Q: What chemical problem does this site pose?

A: The target, a DUF3565 domain-containing protein from an Anaerolineae bacterium, mixes exposed hydrophobic side chains with histidines and charged groups. A nanobody has to cover the greasy parts while satisfying the polar ones. All structures and outcomes here are computed predictions, unchecked by experiment.

Q: Numbering runs sequentially along each chain, with no antibody scheme. The target is: MVDFKRSISGFHQDELGDWVAELACGHQRHVRHNPPWTNHPWITTPAGRRSFIGIEIECKYCREEKSQENN

The starting nanobody is: QVQLQESGGGLEQAGDSLRLSCAASGLIEYQILDGWFRQAPGKEREFVAYISSYTGSTYYTNSVKGRFTISRDNAKNTVYLQMNSLKPEDTAVYYCARQGIRDEGDYLRPESYWGQGTQVTVSS

Here is the predicted structure of the unmutated complex.
């Protein structure tokens, strides 16, 4: 079974203060929590971010690279 | 949309046990964690327990390890918190949460859905 799931290895804030999820493959996914008014997003707390380290999400950049190789 | 409803709270004596339930409707695109948090009067909401939707692994805050157990019944779409050996310091409103990520193409959107809370009071 081929998939493009990659582990979240960490988080950091960019120069504008937005959170960025780091993936084990070296790619990055920007995180947006706007609007936050009725939702307390886990990204804004250290405990929430820690809880998502190691969780696998799809890396679209790895998928796009594979598609180009097969074409 | 996701709606969560806690039940099972009440007044207990120290040393007693209580089981909280959290029934859910709706789904998150990438549902990753189900959890319990609590908020005592005058304090910030604190993490109590998580269970991973993916691996079944559990995580607990230190003050409840060995006393509380989180579990999930997938058939009922329900998460439980078994609270044993209750202490007065466990007194709080307990909130269940369902957390995950939505992939919006250009960005990941973190999503957290919360119940309205159930009161647990432990007298000495």
């Amino acid at each position: 079974m081929v998939d493009f799931k990659r582990s979240i290895s960490g988080f950091h804030q960019d120069e504008l203060g937005d959170w960025v999820a780091e993936l084990a493959c070296g790619h990055q996914r920007h995180v947006r929590h706007n609007p936050p008014w009725t939702n307390h997003p886990w990204i804004t707390t250290p405990a929430g971010r820690r809880s998502f380290i190691g969780i696998e999400i799809e890396c679209k950049y790895c998928r796009e690279e594979k598609s180009q190789e097969n074409n | 949309q996701v709606q969560l409803q806690e039940s099972g709270g009440g007044l207990e004596q120290a040393g007693d046990s209580l089981r909280l339930s959290c029934a859910a409707s709706g789904l998150i695109e990438y549902q990753i964690l189900d959890g319990w948090f609590r908020q005592a009067p005058g304090k910030e909401r604190e993490f109590v327990a998580y269970i991973s939707s993916y691996t079944g692994s559990t995580y607990y805050t230190n003050s409840v390890k060995g006393r509380f157990t989180i579990s999930r019944d997938n058939a009922k779409n329900t998460v439980y918190l078994q609270m044993n050996s209750l202490k007065p310091e466990d007194t709080a409103v307990y909130y269940c949460a369902r957390q995950g990520i939505r992939d919006e193409g250009d960005y990941l959107r973190p999503e957290s859905y919360w119940g309205q809370g159930t009161q647990v009071t432990v007298s000495s």

One mutant combines D103S, L108M and S112E in CDR3. D103 forms a salt bridge with target R29. L108 rests on target R29, V31 and I57 and pairs its backbone with H30 and R32. S112 grazes target N39, H40 and P41. Is this a predicted gain or loss?

A: Seemingly a loss, with no reliable pose. Disturbing two contacts around target R29 may be responsible, but the mutations cannot be separated.

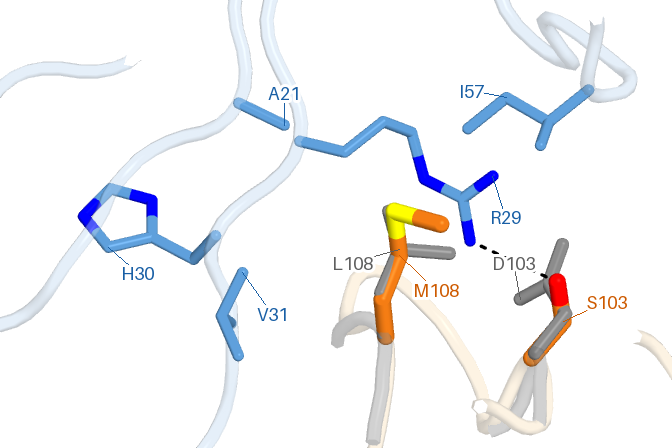
L108M and D103S near target R29, H30, V31 and I57, with old side chains gray, new ones orange and target residues blue. Each close-up shows one of several predicted models, with close polar atoms joined by dashes; the text follows the consensus of the predictions, so the two can differ.

Q: What about L33P, Y107F and S112R? L33 in CDR1 touches target S51 and F52, Y107 lies against target H30 and R32, and S112 skims target N39 to P41. Does modelled affinity rise or fall?

A: It falls, and the placement is uncertain. Proline may distort CDR1, or arginine may suit a basic surface poorly. The starting design stays.

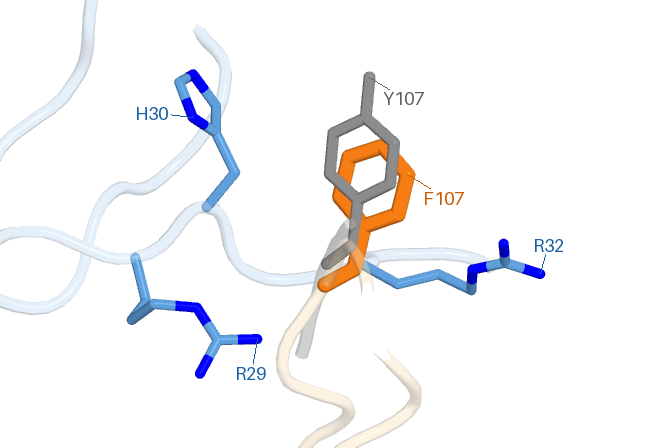
Y107F beside target R29, H30 and R32.

Q: Does D103N alone, giving up the salt bridge to target R29, sacrifice predicted strength?

A: No, strength improves, making this the best design so far. N103 hydrogen-bonds to target R29 and the backbone of E58, plausibly because an amide can both accept and donate. Binder Q99 also reaches target P41, Y107 makes a backbone bond with target R29, and S112 bonds to target N39's backbone.

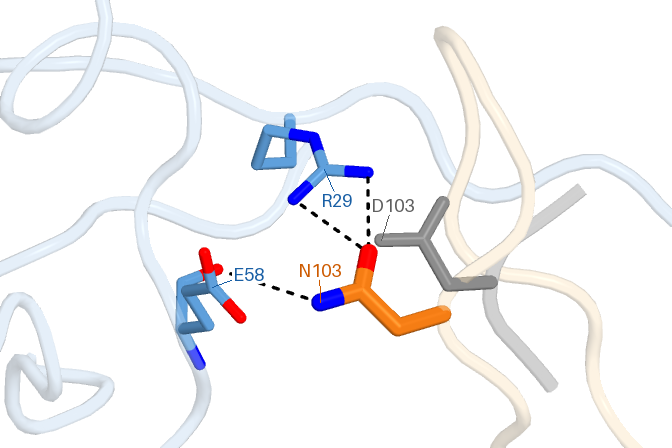
D103N with target R29 and E58.

Q: S52 in CDR2 brushes target S51, while S112 now hydrogen-bonds to target N39 and H40. Claim: S52L with S112P binds better in the model. Agree?

A: Disagree; it binds far worse and has no dependable pose. Proline lacks serine's hydrogen-bond donors, and leucine may crowd CDR2. Either could be the cause.

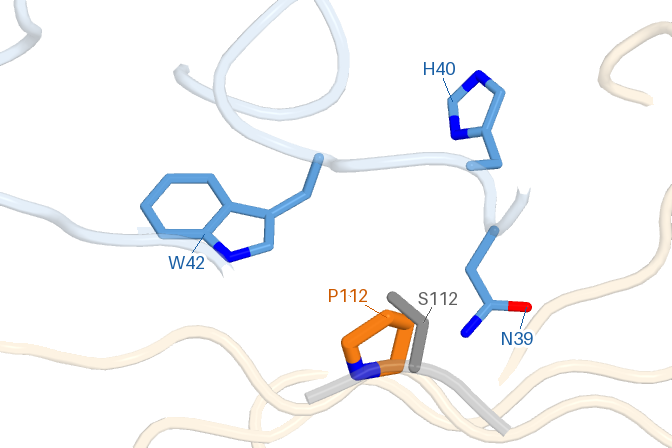
S112P near target N39, H40 and W42.

Q: Take G105F, D106Y and E111S. G105's backbone bonds to target R29, D106 pairs with target K60, and E111 grazes target H40. Is a gain or loss expected?

A: A large loss, without a trustworthy complex. The loop may need glycine's flexibility here, though two acids also disappear beside a basic patch.

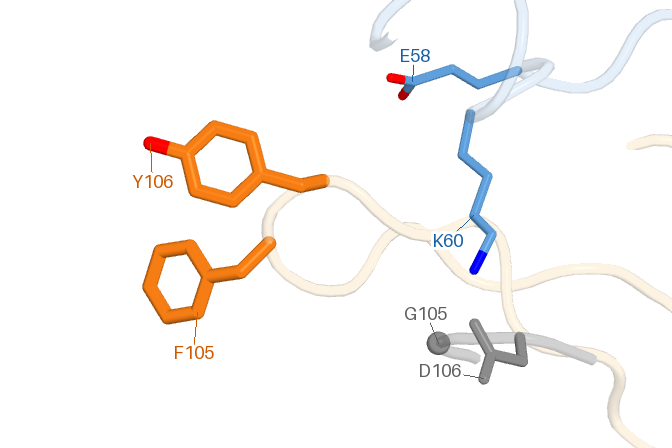
D106Y and G105F, overlaid on the earlier pose, near target E58 and K60.

Q: Y54 in CDR2 touches target I55, and I101 in CDR3 sits against target W42 and F52. How do Y54N and I101Y affect computed affinity?

A: It drops steeply, and no clear pose emerges. Asparagine offers less hydrophobic surface, while tyrosine may be too large for isoleucine's place.

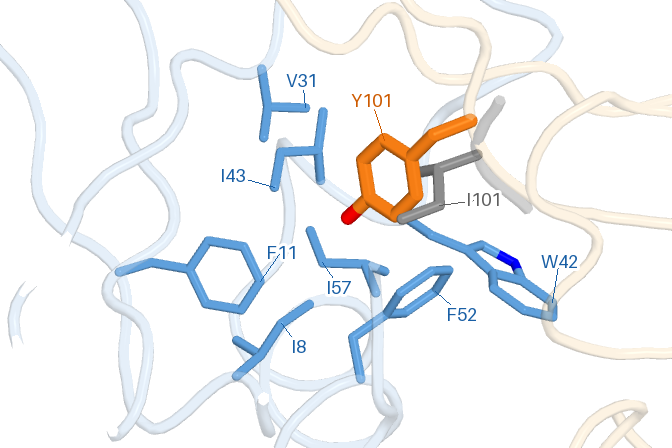
I101Y among target V31, W42, F52 and I57.

Q: Y59 in CDR2 covers target A47, and P110 nestles against target V31, H40 and W42. Do Y59H and P110K sacrifice predicted strength?

A: Yes, a great deal, leaving the binding mode unresolved. Lysine would bring charge into a largely nonpolar spot and loosen the loop, though Y59H may contribute.

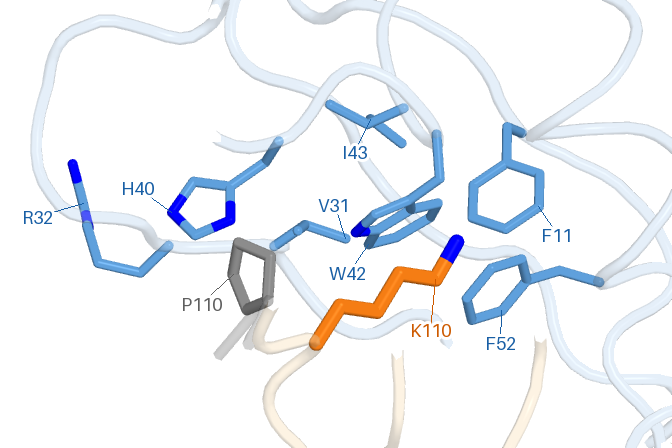
P110K, overlaid on the earlier pose, near target V31, H40, W42 and F52.

Q: Claim: S112Y alone, replacing the serine bonded to target N39 and H40, improves modelled binding. Agree?

A: Disagree; it binds worse, with no convincing pose. This position probably needs a small polar group, which fits the other replacements tried there.

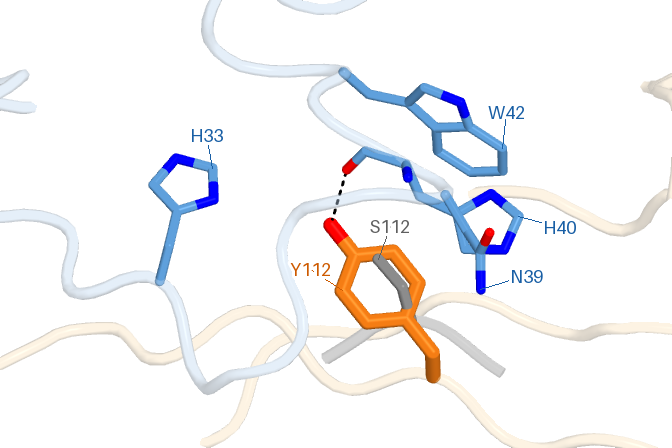
S112Y near target H33, N39, H40 and W42.

Q: Consider Y59R with N103D. Y59 touches target A47, and N103 bonds to target R29 and E58. Predicted gain or loss?

A: Seemingly a wash, so neither is kept. D103 restores the salt bridge, R59 approaches the like-charged target R50, and binder Y107 loses contacts with target R29 and H30. These contacts do not explain the tie, which suggests asparagine's advantage depends on context.

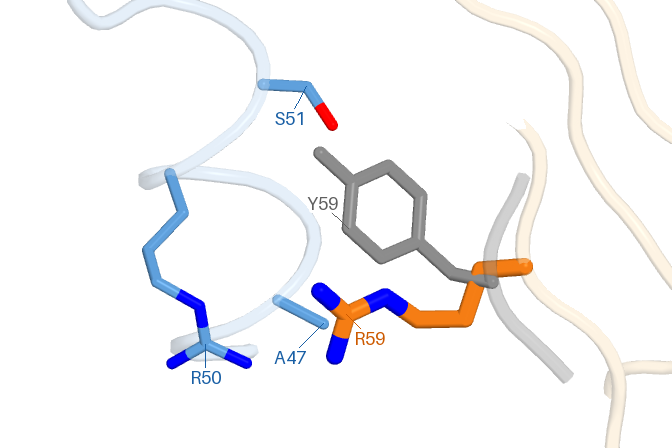
Y59R near target A47, R50 and S51.

Q: Now I32V, Q99F and D106E. I32 touches target F52 and I55. Q99 lies on target P41 and W42, bonding to the latter's backbone, and D106 pairs with target K60. Does modelled affinity rise or fall?

A: It rises, and all three carry forward in the best design so far. F99 contacts target P41, W42 and F52, and binder Y50 gains target W42 and A47. V32 has no lasting contact, and E106 only skims target R29 and K60. Better aromatic packing may outweigh the lost polar bonds, but Q99F is never tested alone.

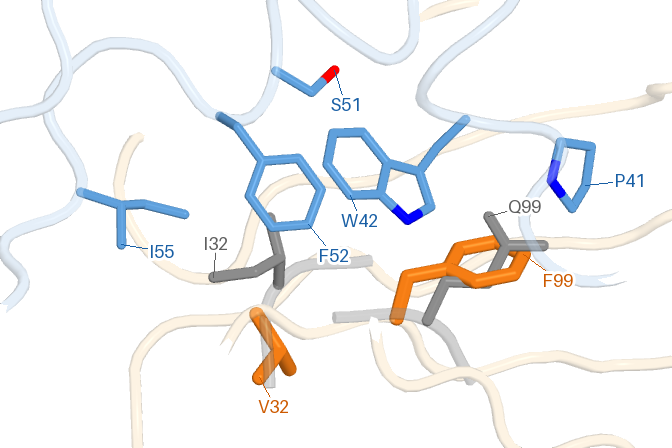
Q99F and I32V near target P41, W42, F52 and I55.

Q: S52 only brushes target S51. Does S52T sacrifice predicted strength?

A: Yes, it does. T52 presses on target S51, and binder Y30 and V32 find new contacts, but L33 leaves target S51 and F52, and Y50 leaves target G48. The added methyl seems to displace useful neighbours.

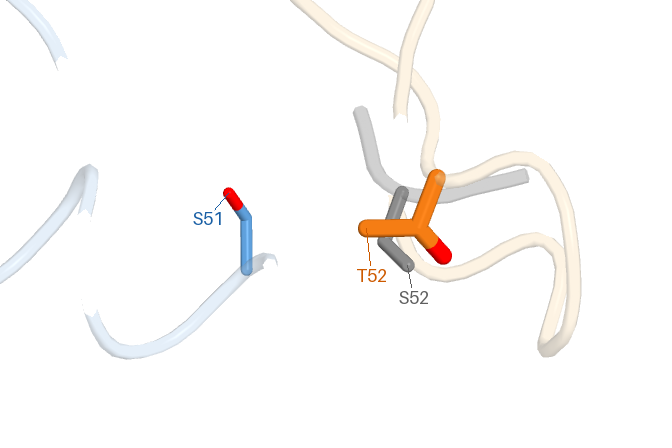
S52T beside target S51.

Q: S53 in CDR2 has no persistent target contact. Claim: S53V binds better in the model. Agree?

A: Disagree; it is about equal and is not kept. Valine makes no lasting contact either, so the position probably lies outside the interface.

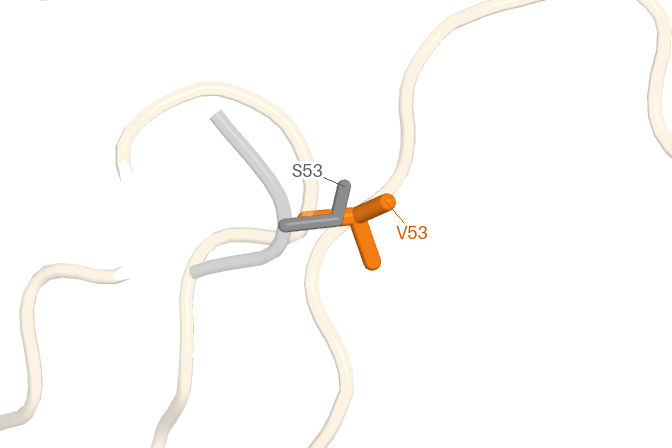
S53V, with no target residue close enough to draw.

Q: Y50 in CDR2 lies across target W42, A47 and G48, and G100 grazes target W42 and F52. Are Y50R and G100A a predicted gain or loss?

A: Seemingly a heavy loss, with no credible pose. Replacing a ring with a charge on this nonpolar patch is a likely cause, although G100A is not excluded.

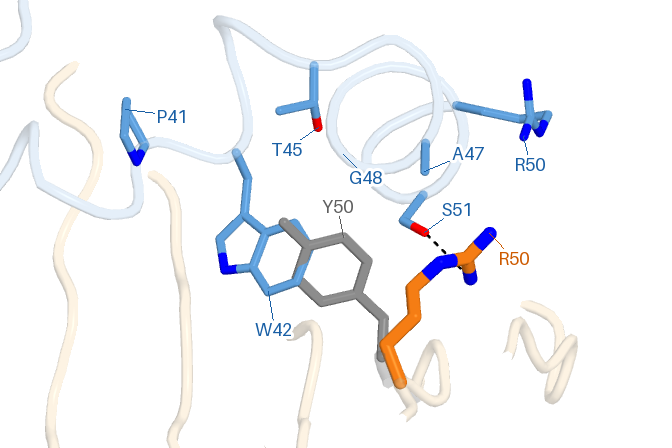
Y50R near target W42, A47, G48 and R50.

Q: Take S52N, Y54K and G100P. S52 skims target S51, Y54 touches target G54 and I55 and bonds to the former's backbone, and G100 skims target W42 and F52. What happens to computed affinity?

A: It falls sharply, and the placement is unreliable. Lost tyrosine packing, crowding in CDR2 and a stiffened CDR3 are all possible causes.

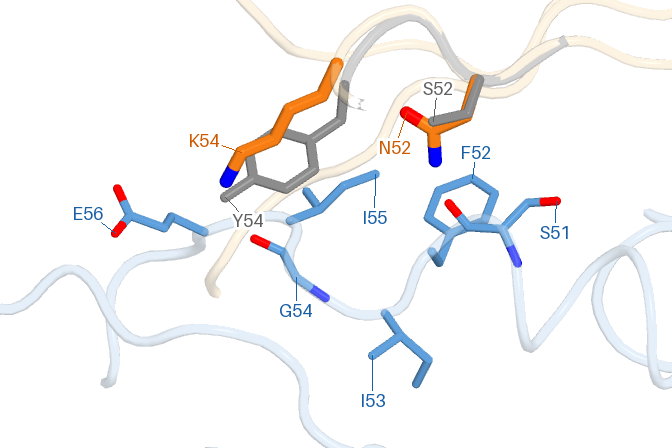
Y54K and S52N, overlaid on the earlier pose, near target S51, G54 and I55.

Q: Do G100F, E106S and L108F sacrifice predicted strength? G100 grazes target W42 and F52, E106 grazes target R29 and K60, and L108 touches target R29, V31 and I57 while pairing with the backbone of H30 and R32.

A: No, strength is roughly preserved, though the mutant is not kept. F108 retains the packing without the backbone pairing, and binder N103 and G105 lose their bonds to target R29. S106 touches target K60 and bonds to R63, perhaps compensating. F100 only brushes target F52, so glycine appears dispensable there.

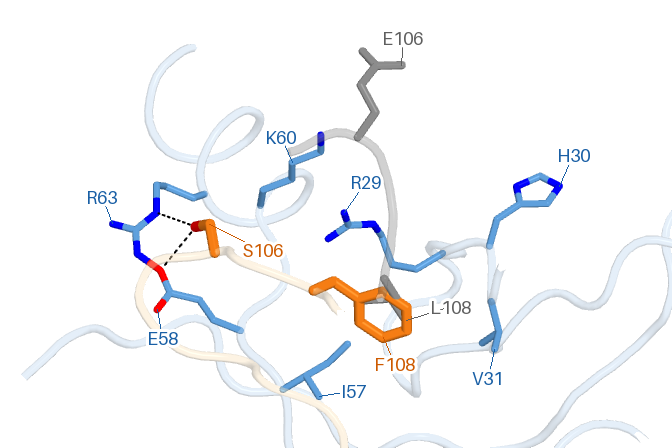
L108F and E106S near target R29, V31, I57, K60 and R63.

Q: Y50 covers target W42, A47 and G48, S52 brushes target S51, and Y54 rests on target G54 and I55. Claim: Y50D, S52T and Y54E together improve modelled binding. Agree?

A: Disagree; binding is worse and the pose shifts. D50 merely grazes target S51, while T52 and E54 hold no steady contact. Acids probably replace the rings poorly, though S52T is also unfavourable alone.

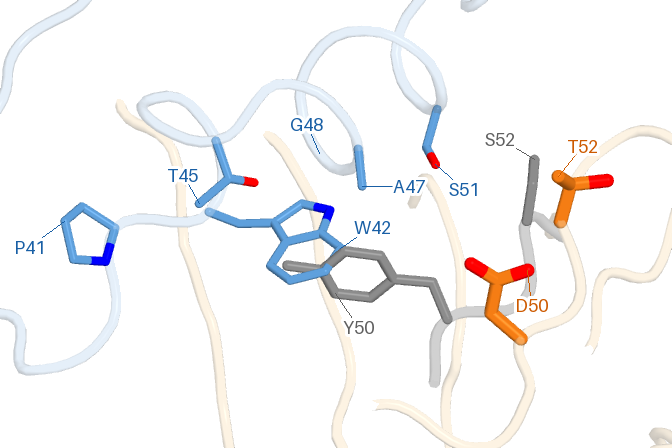
Y50D and S52T near target W42, A47, G48 and S51.

Q: What about L108F alone, replacing the leucine that sits on target R29, V31 and I57 and pairs with H30 and R32? Predicted gain or loss?

A: Seemingly a loss. The ring additionally reaches target I8 and W42, but the backbone pairing disappears, binder L33 leaves target F52, and Y50 leaves target W42 and A47. Its bulk may lever the binder out of position, a cost that G100F and E106S perhaps offset in the earlier combination.

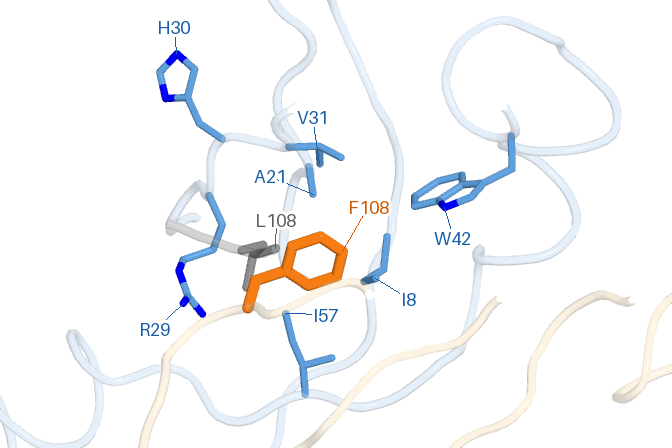
L108F among target I8, R29, V31, W42 and I57.

Q: T55 in CDR2 has no stable target contact, and E111 just brushes target H40. Do T55G and E111I raise or lower computed affinity?

A: They raise it greatly, and both are kept. G55 still makes no steady contact, and I111 still only brushes target H40. Binder Q31 gains target E56, while Y59 loses target S51 and F99 loses target F52. The contacts do not explain so large a gain; a change in loop shape is one possibility.

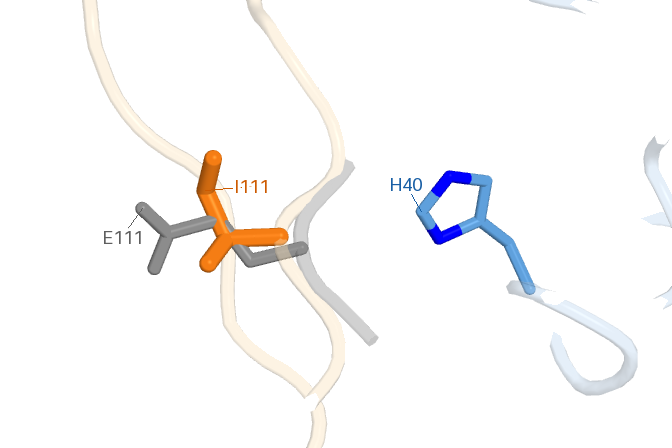
E111I beside target H40.

Q: Which design is best overall?

A: That last mutant, carrying I32V, T55G, Q99F, D103N, D106E and E111I. It is predicted to bind far better than the start, with moderate confidence in the interface. Its sequence is: QVQLQESGGGLEQAGDSLRLSCAASGLIEYQVLDGWFRQAPGKEREFVAYISSYGGSTYYTNSVKGRFTISRDNAKNTVYLQMNSLKPEDTAVYYCARFGIRNEGEYLRPISYWGQGTQVTVSS

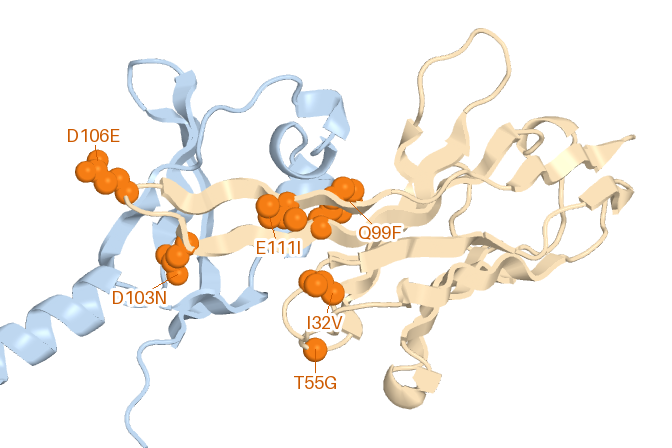
The final complex, with the target pale blue, the binder pale orange and side chains that differ from the start as orange spheres.

Q: What does this target want from a binder?

A: The predictions favour a CDR3 running along target R29 to R32, with leucine at binder position 108 for packing and backbone pairing. They favour an amide at 103, bridging target R29 and E58, although aspartate ties in one combination. A small polar serine at 112 suits target N39 and H40.

Evidence from combined mutations suggests keeping binder Y50, F99, I101 and P110 on the nonpolar surface around target V31, P41, W42 and F52. It also supports L33 against target F52, Y54 against target G54, and a flexible G105. Binder G55 and I111 help as a pair, for unclear reasons.

The predictions discourage extra bulk at binder positions 52, 108 and 112, and mutants that put charges at 50, 54 or 110 or add prolines all fare worse. Extra contact at one residue seems of little use when it pulls the neighbours away.